# Side-chain substitutions in a nanobody against a bacterial DUF2249 protein

The target was a bacterial DUF2249 domain-containing protein: MHYLARLPEGEQNDTAKETALTAEDRPLDVRSEAPARRHSLIFETWTSLGAGEGFVLINDHDPKPLYYQFAAEHDGEFTWDYQEEGPETWRVRIGRTAA

The starting binder was a nanobody (VHH): EVQLLESGGGEVQPGGSLRLSCAASGFTIEDFYMSWYRQAPGKQREWVSTIFSKGITDYAESVKGRFTISRDNAKNTLYLQMSSLRAEDTAVYYCAANDLLDIDYSGPDYWGQGTLVTVKP

Here is the predicted structure of the unmutated complex.
């Protein structure tokens, strides 16, 4: 399968960029947002995801209440993986399951 | 008018038990997630426990296994059953309510005035 020795080089910049946007999860940093706006920003981002896609929520507190909201409304449709657990910065990858 | 009124605090011996109550008026506690916080002298207020609208509960590690949060929706009242009390549990305990849309435990919309729990040395 030598044909894979690729994707990376010259055209790679565009392909890697697009792949990075779709394969690598985009950060959503809500720490500078007013608390009242954080929920809507998160769910706008969630709604924009395709199957298998995700984003990394960055918050200044453990967003565990958000987890329970996803578990109540989207059970079986989401993934939740902590990447940083404080004390000052909390990172959670929130993903949409594959169709 | 929204009010949260805590009661049940007092002095207790180490290893003892107390049950705190928080009577809510002006809103339905089932429509919020309800929490207990505490503030020891000279310390920052810290989260203790939360019960969510579907009845799921969560606890700070320092109280897990010793405290139980519950509610009675018919009485619109939140409870904290505290057992195996220790000197470090001495604090003013506050009832708090967060809108279901809040994404973390910070910034409750409503607070009670607090009830003092003193665990004697």
């Amino acid at each position: 399968m030598h044909y894979l020795a690729r994707l990376p080089e010259g055209e790679q910049n565009d392909t890697a960029k697009e792949t990075a946007l779709t394969a690598e999860d985009r950060p959503l940093d809500v720490r500078s947002e007013a608390p009242a706006r954080r929920h809507s920003l998160i769910f706008e981002t969630w709604t924009s995801l395709g199957a298998g896609e995700g984003f990394v929520l960055i918050n200044d507190h453990d967003p565990k209440p958000l987890y329970y909201q996803f578990a109540a409304e989207h059970d079986g449709e989401f993934t939740w993986d902590y990447q940083e657990e404080g004390p000052e910065t909390w990172r959670v990858r929130i993903g949409r399951t594959a169709a | 008018e929204v009010q949260l009124l805590e009661s049940g605090g007092g002095e207790v011996q180490p290893g003892g038990s107390l049950r705190l109550s928080c009577a809510a008026s002006g809103f339905t506690i089932e429509d919020f997630y309800m929490s207990w916080y505490r503030q020891a002298p000279g310390k920052q207020r810290e989260w203790v426990s939360t019960i969510f609208s579907k009845g799921i509960t969560d606890y700070a590690e320092s109280v897990k296994g010793r405290f139980t949060i519950s509610r009675d929706n018919a009485k619109n009242t939140l409870y904290l059953q505290m057992s195996s009390l220790r000197a470090e549990d001495t604090a003013v305990y506050y009832c708090a309510a967060n809108d279901l849309l809040d994404i973390d435990y910070s910034g409750p919309d409503y607070w009670g005035q607090g009830t003092l729990v003193t665990v004697k040395p």

The site centred on a helical stretch of the target that included Lys64, Pro65, Leu66, Tyr68 and Gln69. Beside it lay Asn59, the loop residues Asp60 and His61, and another helix carrying Arg38, His39 and Ile42. Numbering is sequential along each chain and follows no antibody scheme.

In the starting nanobody, Tyr33 of CDR1 rested on target Pro65, while Phe52, Ile56 and Asp58 of CDR2 covered target Lys64, Pro65 and Tyr68. CDR3 reached across both helices and the loop. All structures and binding effects here were estimated by computation, and only experiments could confirm them. Each mutant was compared with the parent sequence, meaning the best design up to that point.

1. F52Y with L101D was predicted to be severely damaging. In the parent sequence, Phe52 lay against target Pro65 and Tyr68, and Leu101 of CDR3 against target His39. The mutant could not be placed reliably on the target. Both substitutions added polarity at packing contacts, but their effects could not be separated.

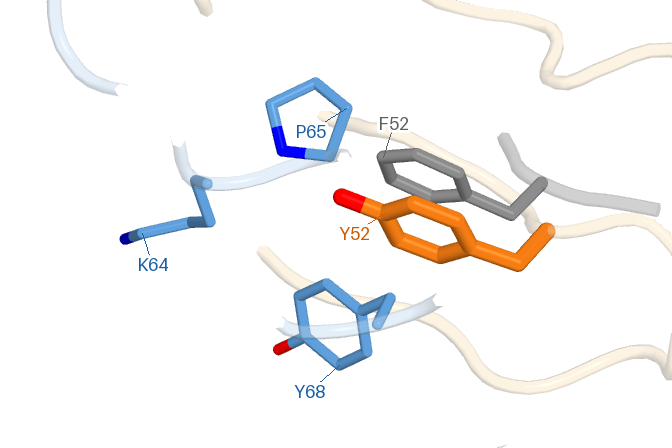
F52Y, with the old side chain in gray, the new one in orange, and target Lys64, Pro65 and Tyr68 in blue. Dashes in these pictures mark polar contacts in a single prediction; the text follows the consensus of the predictions, so the two can differ.

2. D104H with Y105Q, both in CDR3, greatly reduced predicted binding. Asp104 had hydrogen-bonded to target Asn59 and packed against His61, while Tyr105 had covered target Pro65. No dependable complex emerged, so any relief from removing a negative charge near target Asp60 was apparently outweighed.

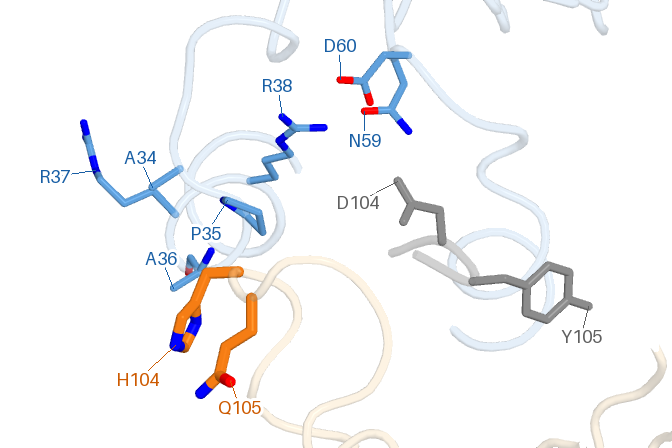
D104H and Y105Q laid onto the parent pose, near target Pro35, Arg38, Asn59 and Asp60.

3. The mutant combining I103L and D104Y ranked far lower. Ile103 had nestled among target Arg38, His39, Ile42 and Leu66, sharing a backbone hydrogen bond with Leu66. Leucine kept the hydrophobicity but moved the branch point, and tyrosine replaced a short acid with a bulky ring. Either could explain why the binding mode became uncertain.

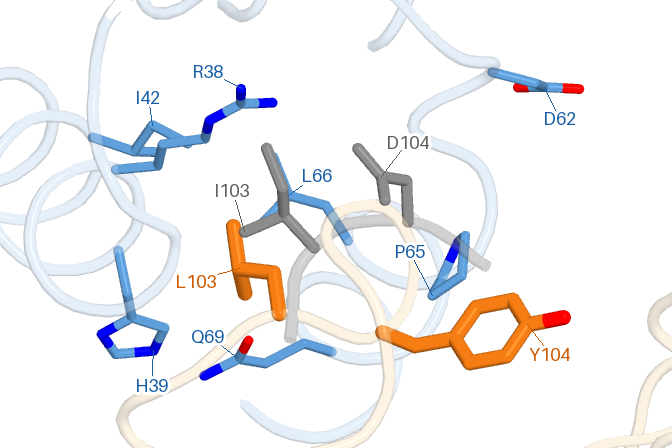
I103L and D104Y with target Arg38, His39, Ile42, Pro65 and Leu66.

4. I56Y, in CDR2, was predicted to be very harmful. Ile56 had leaned on target Tyr68, and with the larger aromatic side chain no convincing bound arrangement was found. The contacts did not reveal why.

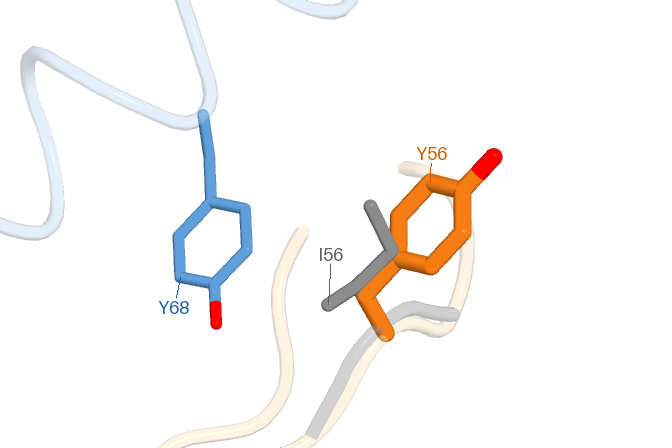
I56Y superimposed on the parent pose beside target Tyr68.

5. With D102L and Y105S, predicted binding was sharply reduced. Asp102 had made a backbone hydrogen bond to target Gln69, and Tyr105 had packed against target Pro65. Serine may have been too small to cover the proline, but with a second substitution present and no reliable structure, that remained an inference.

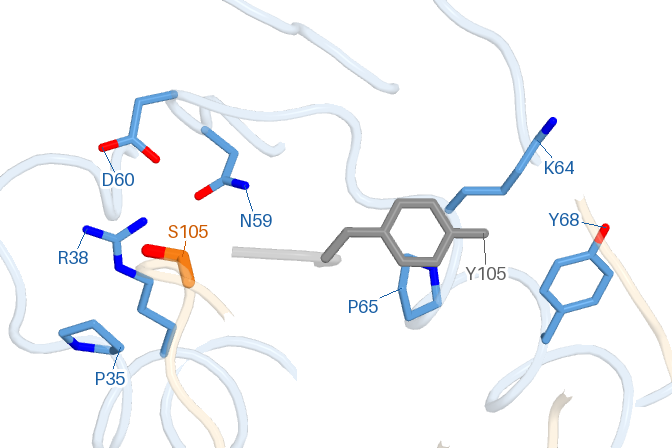
Y105S laid onto the parent pose, with target Lys64, Pro65 and Tyr68 among the residues drawn.

6. I56Y paired with G107N was predicted to be advantageous, and this mutant became the parent sequence. Tyr56 kept the contact with target Tyr68 and extended along the helix to Ala71 and Ala72, whose small side chains can leave room for a ring. Binder Lys54 also gained contact with target Ala72, and binder Tyr105 with target Lys64. Since I56Y alone had fared badly, G107N made the difference in this background, although neither glycine nor asparagine there touched the target consistently. Replacing a flexible glycine may have steadied CDR3.

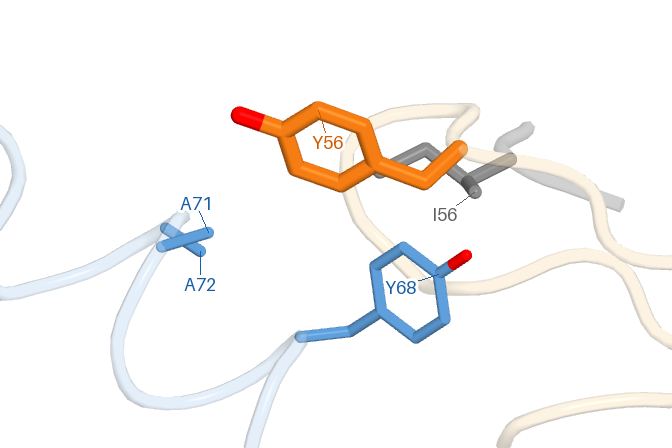
I56Y with target Tyr68, Ala71 and Ala72.

7. L100K, in CDR3, improved predicted binding and was carried forward. Leu100 only grazed target Gln69 in the parent sequence, whereas Lys100 made a backbone hydrogen bond to it, as leucine had in the starting design. Such a bond does not require lysine, so the benefit may have come from loop positioning or from a side chain better suited to water.

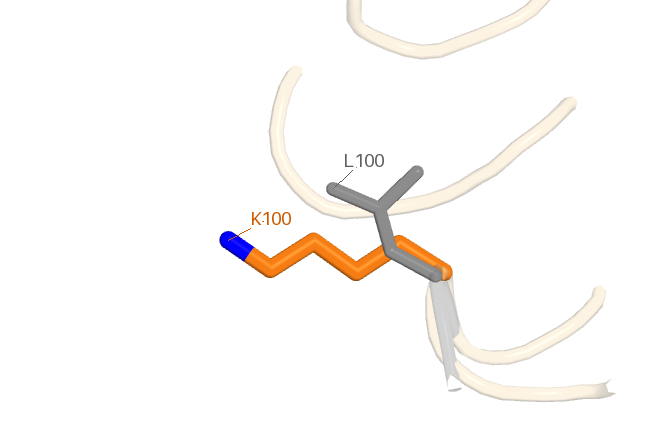
L100K, with no target residue close enough to be drawn.

8. I103Y was predicted to be highly damaging. Isoleucine had fitted between target Arg38, His39, Ile42 and Leu66, and the mutant had no well-defined binding mode. A long, rigid ring with a polar tip probably suited this partly hydrophobic recess poorly.

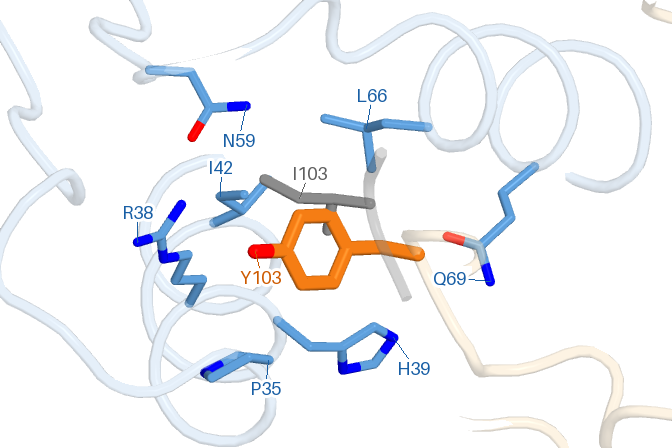
I103Y among target Arg38, His39, Ile42 and Leu66.

9. L101D together with Y105L ranked higher, and both entered the parent sequence. Asp101 only brushed target His39, where leucine had packed, while Leu105 preserved the contact with target Pro65, suggesting that an aromatic ring was unnecessary there. Elsewhere, framework Trp47 and CDR2 Phe52 gained packing against target Lys64. Binder Asp58 lost its packing on that lysine but kept the salt bridge and gained a hydrogen bond to target Tyr68. The backbone hydrogen bonds from binder Lys100 and Asp102 to target Gln69 disappeared. Neither substitution could be credited alone.

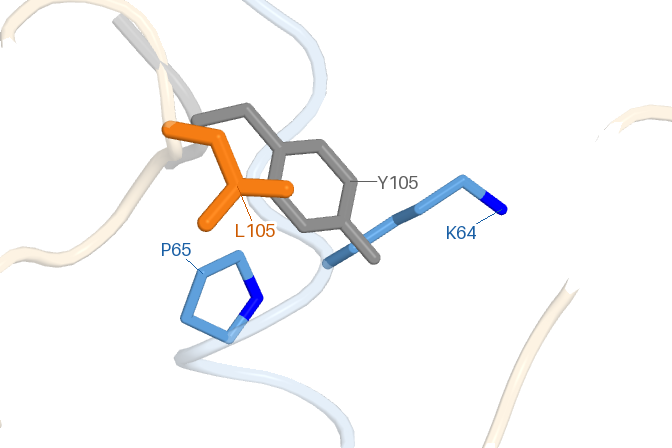
Y105L beside target Lys64 and Pro65.

10. D101Y reduced predicted binding. Tyrosine restored packing against target His39, and binder Tyr33 and Lys100 gained hydrogen bonds to target Gln69. However, binder Trp47 and Phe52 lost their packing on target Lys64, and binder Asp58 its hydrogen bond to target Tyr68. This trade suggested that the contacts around Lys64 and Tyr68 were worth more than those gained.

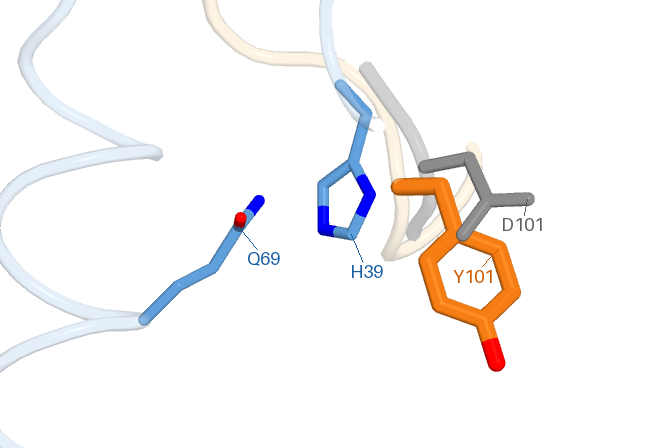
D101Y with target His39 and Gln69.

11. D104L was predicted to be very harmful. Leucine is close to aspartate in shape, but its side chain cannot hydrogen-bond to target Asn59, and no trustworthy complex was obtained. This single substitution suggested that the polar fit beside target Asn59 and His61 mattered more than repulsion from Asp60.

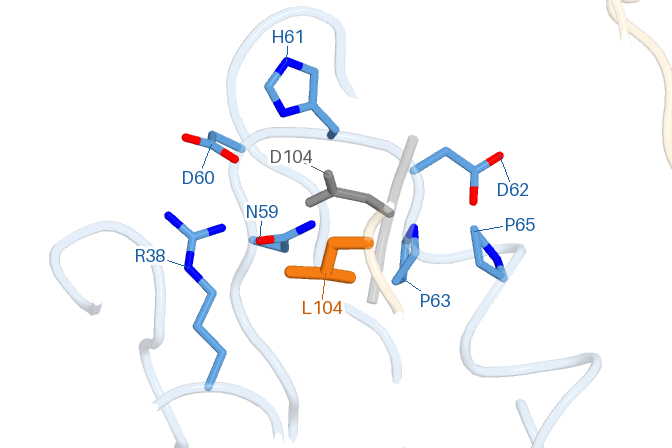
D104L near target Arg38, Asn59, Asp60 and His61.

12. The mutant carrying D101N and D104H ranked far lower. Asp101 had scarcely reached target His39, whereas Asp104 had engaged target Asn59 and His61. The mutant's placement was unresolved. Losing Asp104 was the likelier cause, given mutant 11, although D101N was not tested alone.

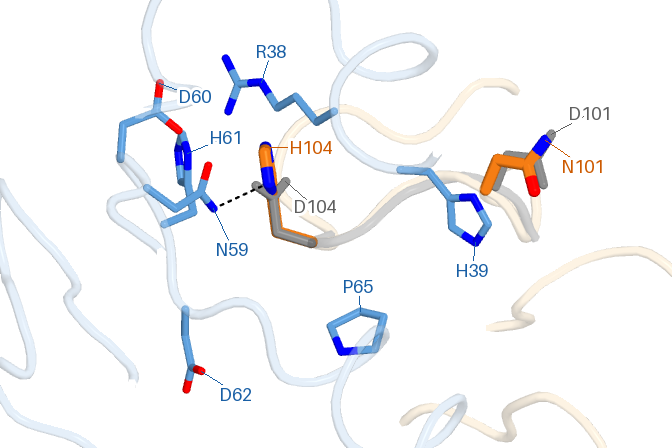
D101N and D104H with target His39, Asn59, Asp60 and His61.

13. S53Y with Y56F, both in CDR2, was predicted to be damaging. Ser53 had lightly touched target Tyr68, Gln69 and Ala72, while Tyr53 packed against Gln69, Ala72 and Glu73 and hydrogen-bonded to Glu73. Phe56 kept the same target partners as Tyr56 despite lacking the hydroxyl. The contacts therefore did not explain the decline.

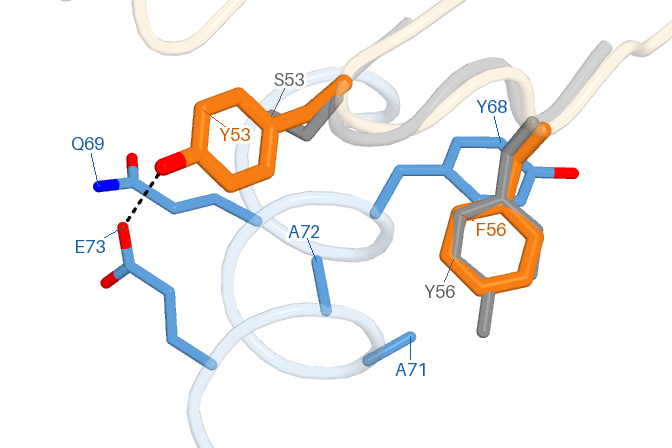
S53Y and Y56F along target Tyr68, Gln69, Ala71, Ala72 and Glu73.

14. Predicted binding was greatly reduced by D58S with D104L. Asp58 had formed a salt bridge with target Lys64 and had both packed against and hydrogen-bonded to Tyr68. Neutral serine cannot form a salt bridge, and the mutant could not be positioned with confidence. Because D104L alone had been severely unfavorable, the cost of D58S remained unknown.

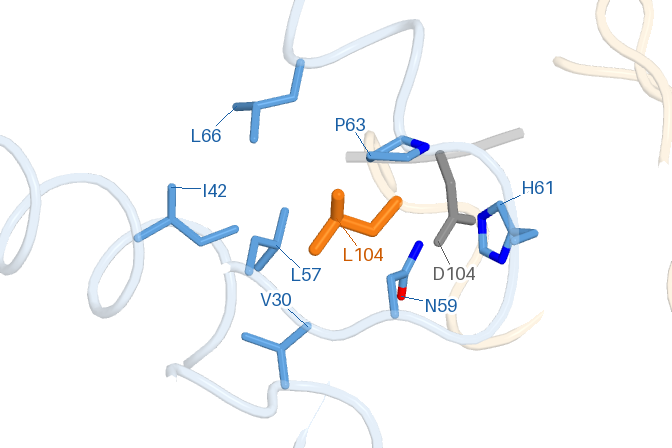
D104L with target Val30, Ile42, Asn59, His61 and Leu66.

15. I103Q ranked far below the parent sequence. Glutamine put a polar amide where isoleucine had met target Ile42, Leu66 and their neighbors, and no credible binding mode remained. Together with I103Y, this pointed to a need for a compact, nonpolar side chain.

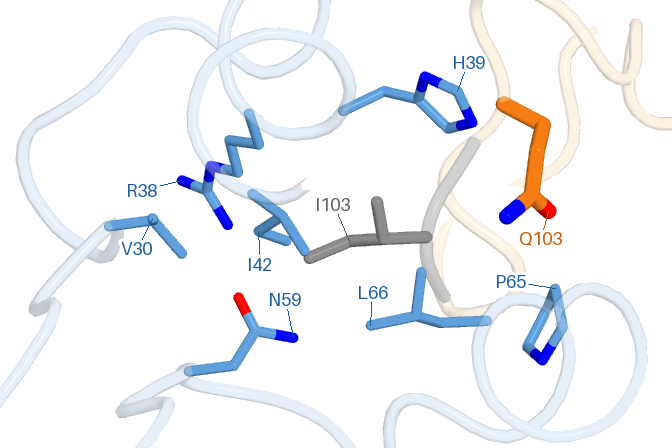
I103Q overlaid on the parent pose, among target Arg38, His39, Ile42 and Leu66.

16. D102S was predicted to be harmful. Both residues made only glancing contact with target Pro65, but the mutant lost the packing of binder Trp47 on target Lys64. Asp102 may have acted indirectly, by supporting the shape of CDR3.

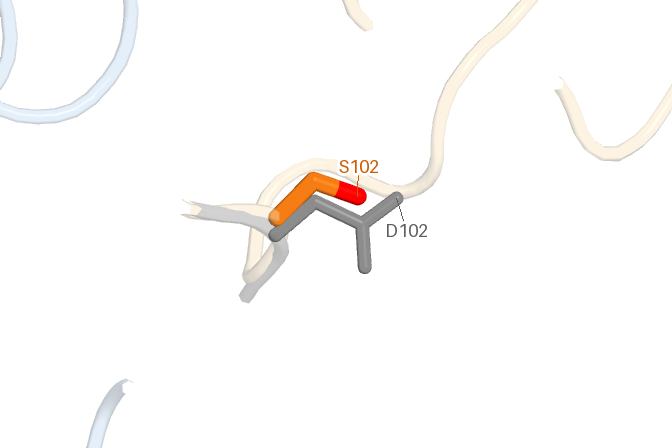
D102S, with no target residue near enough to appear.

17. S53Y on its own reduced predicted binding. Tyrosine packed against target Ala72 and Glu73, replacing serine's light contact with that helix. As in mutant 13, added contact did not bring a higher ranking. The ring may have carried a cost in strain or desolvation.

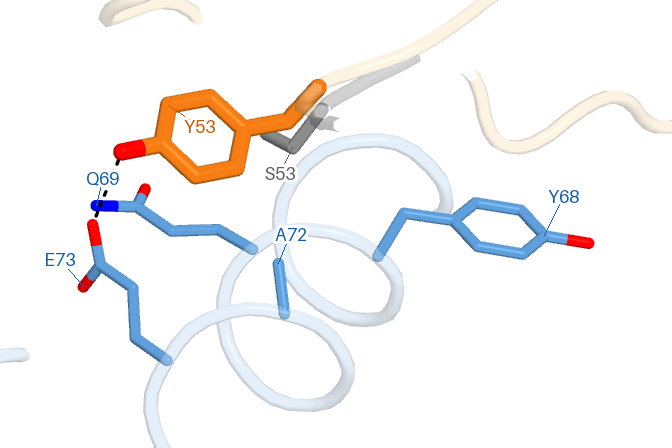
S53Y beside target Tyr68, Gln69, Ala72 and Glu73.

18. The CDR3 mutant S106T ranked lower. Serine and threonine both rested against target His61, so the contacts offered no explanation. Threonine's extra methyl group may have constrained the loop.

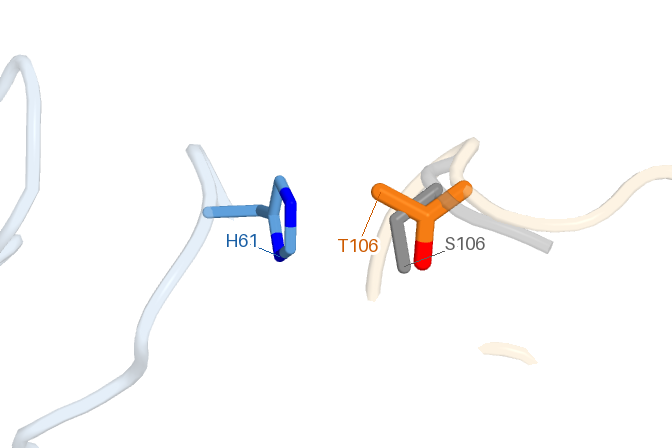
S106T next to target His61.

Mutant 9 was the best design overall. It carried I56Y, L100K, L101D, Y105L and G107N, ranked far above the starting nanobody, and had a confidently predicted interface.

Its sequence was: EVQLLESGGGEVQPGGSLRLSCAASGFTIEDFYMSWYRQAPGKQREWVSTIFSKGYTDYAESVKGRFTISRDNAKNTLYLQMSSLRAEDTAVYYCAANDKDDIDLSNPDYWGQGTLVTVKP

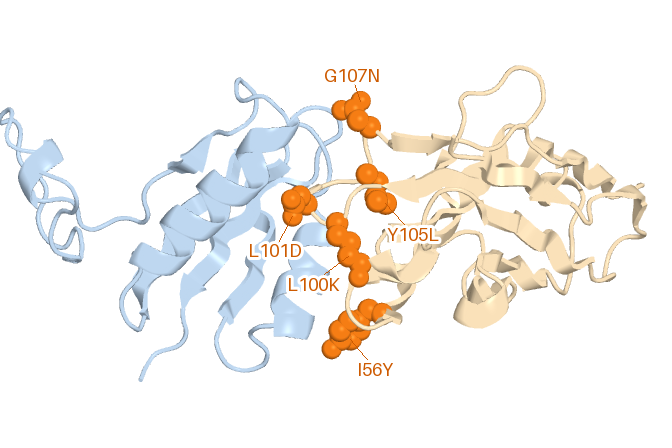
The final complex, with the target in pale blue, the binder in pale orange, and side chains that differ from the start as orange spheres.

Against this target, the predictions favored a CDR3 anchored by Ile103 and Asp104. Position 103 called for a compact hydrophobic side chain between target Arg38, His39, Ile42 and Leu66, and position 104 for a short polar partner for target Asn59. Every mutant that altered either ranked far lower. Nearby, the favored design covered target Pro65 with binder Tyr33, Phe52 and Leu105, and kept the small Ser106 against target His61.

Along the adjoining helix, the predictions favored surrounding target Lys64 with the binder's aromatic Trp47 and Phe52 and acidic Asp58. They also favored Tyr56 across target Tyr68, Ala71 and Ala72, provided binder Asn107 accompanied it. Charged residues were preferred at binder positions 100 to 102 despite making little direct contact, with Asp101 introduced alongside Leu105. Tyrosine at binder position 53 or 101 was best avoided, since each added local contact yet reduced predicted binding.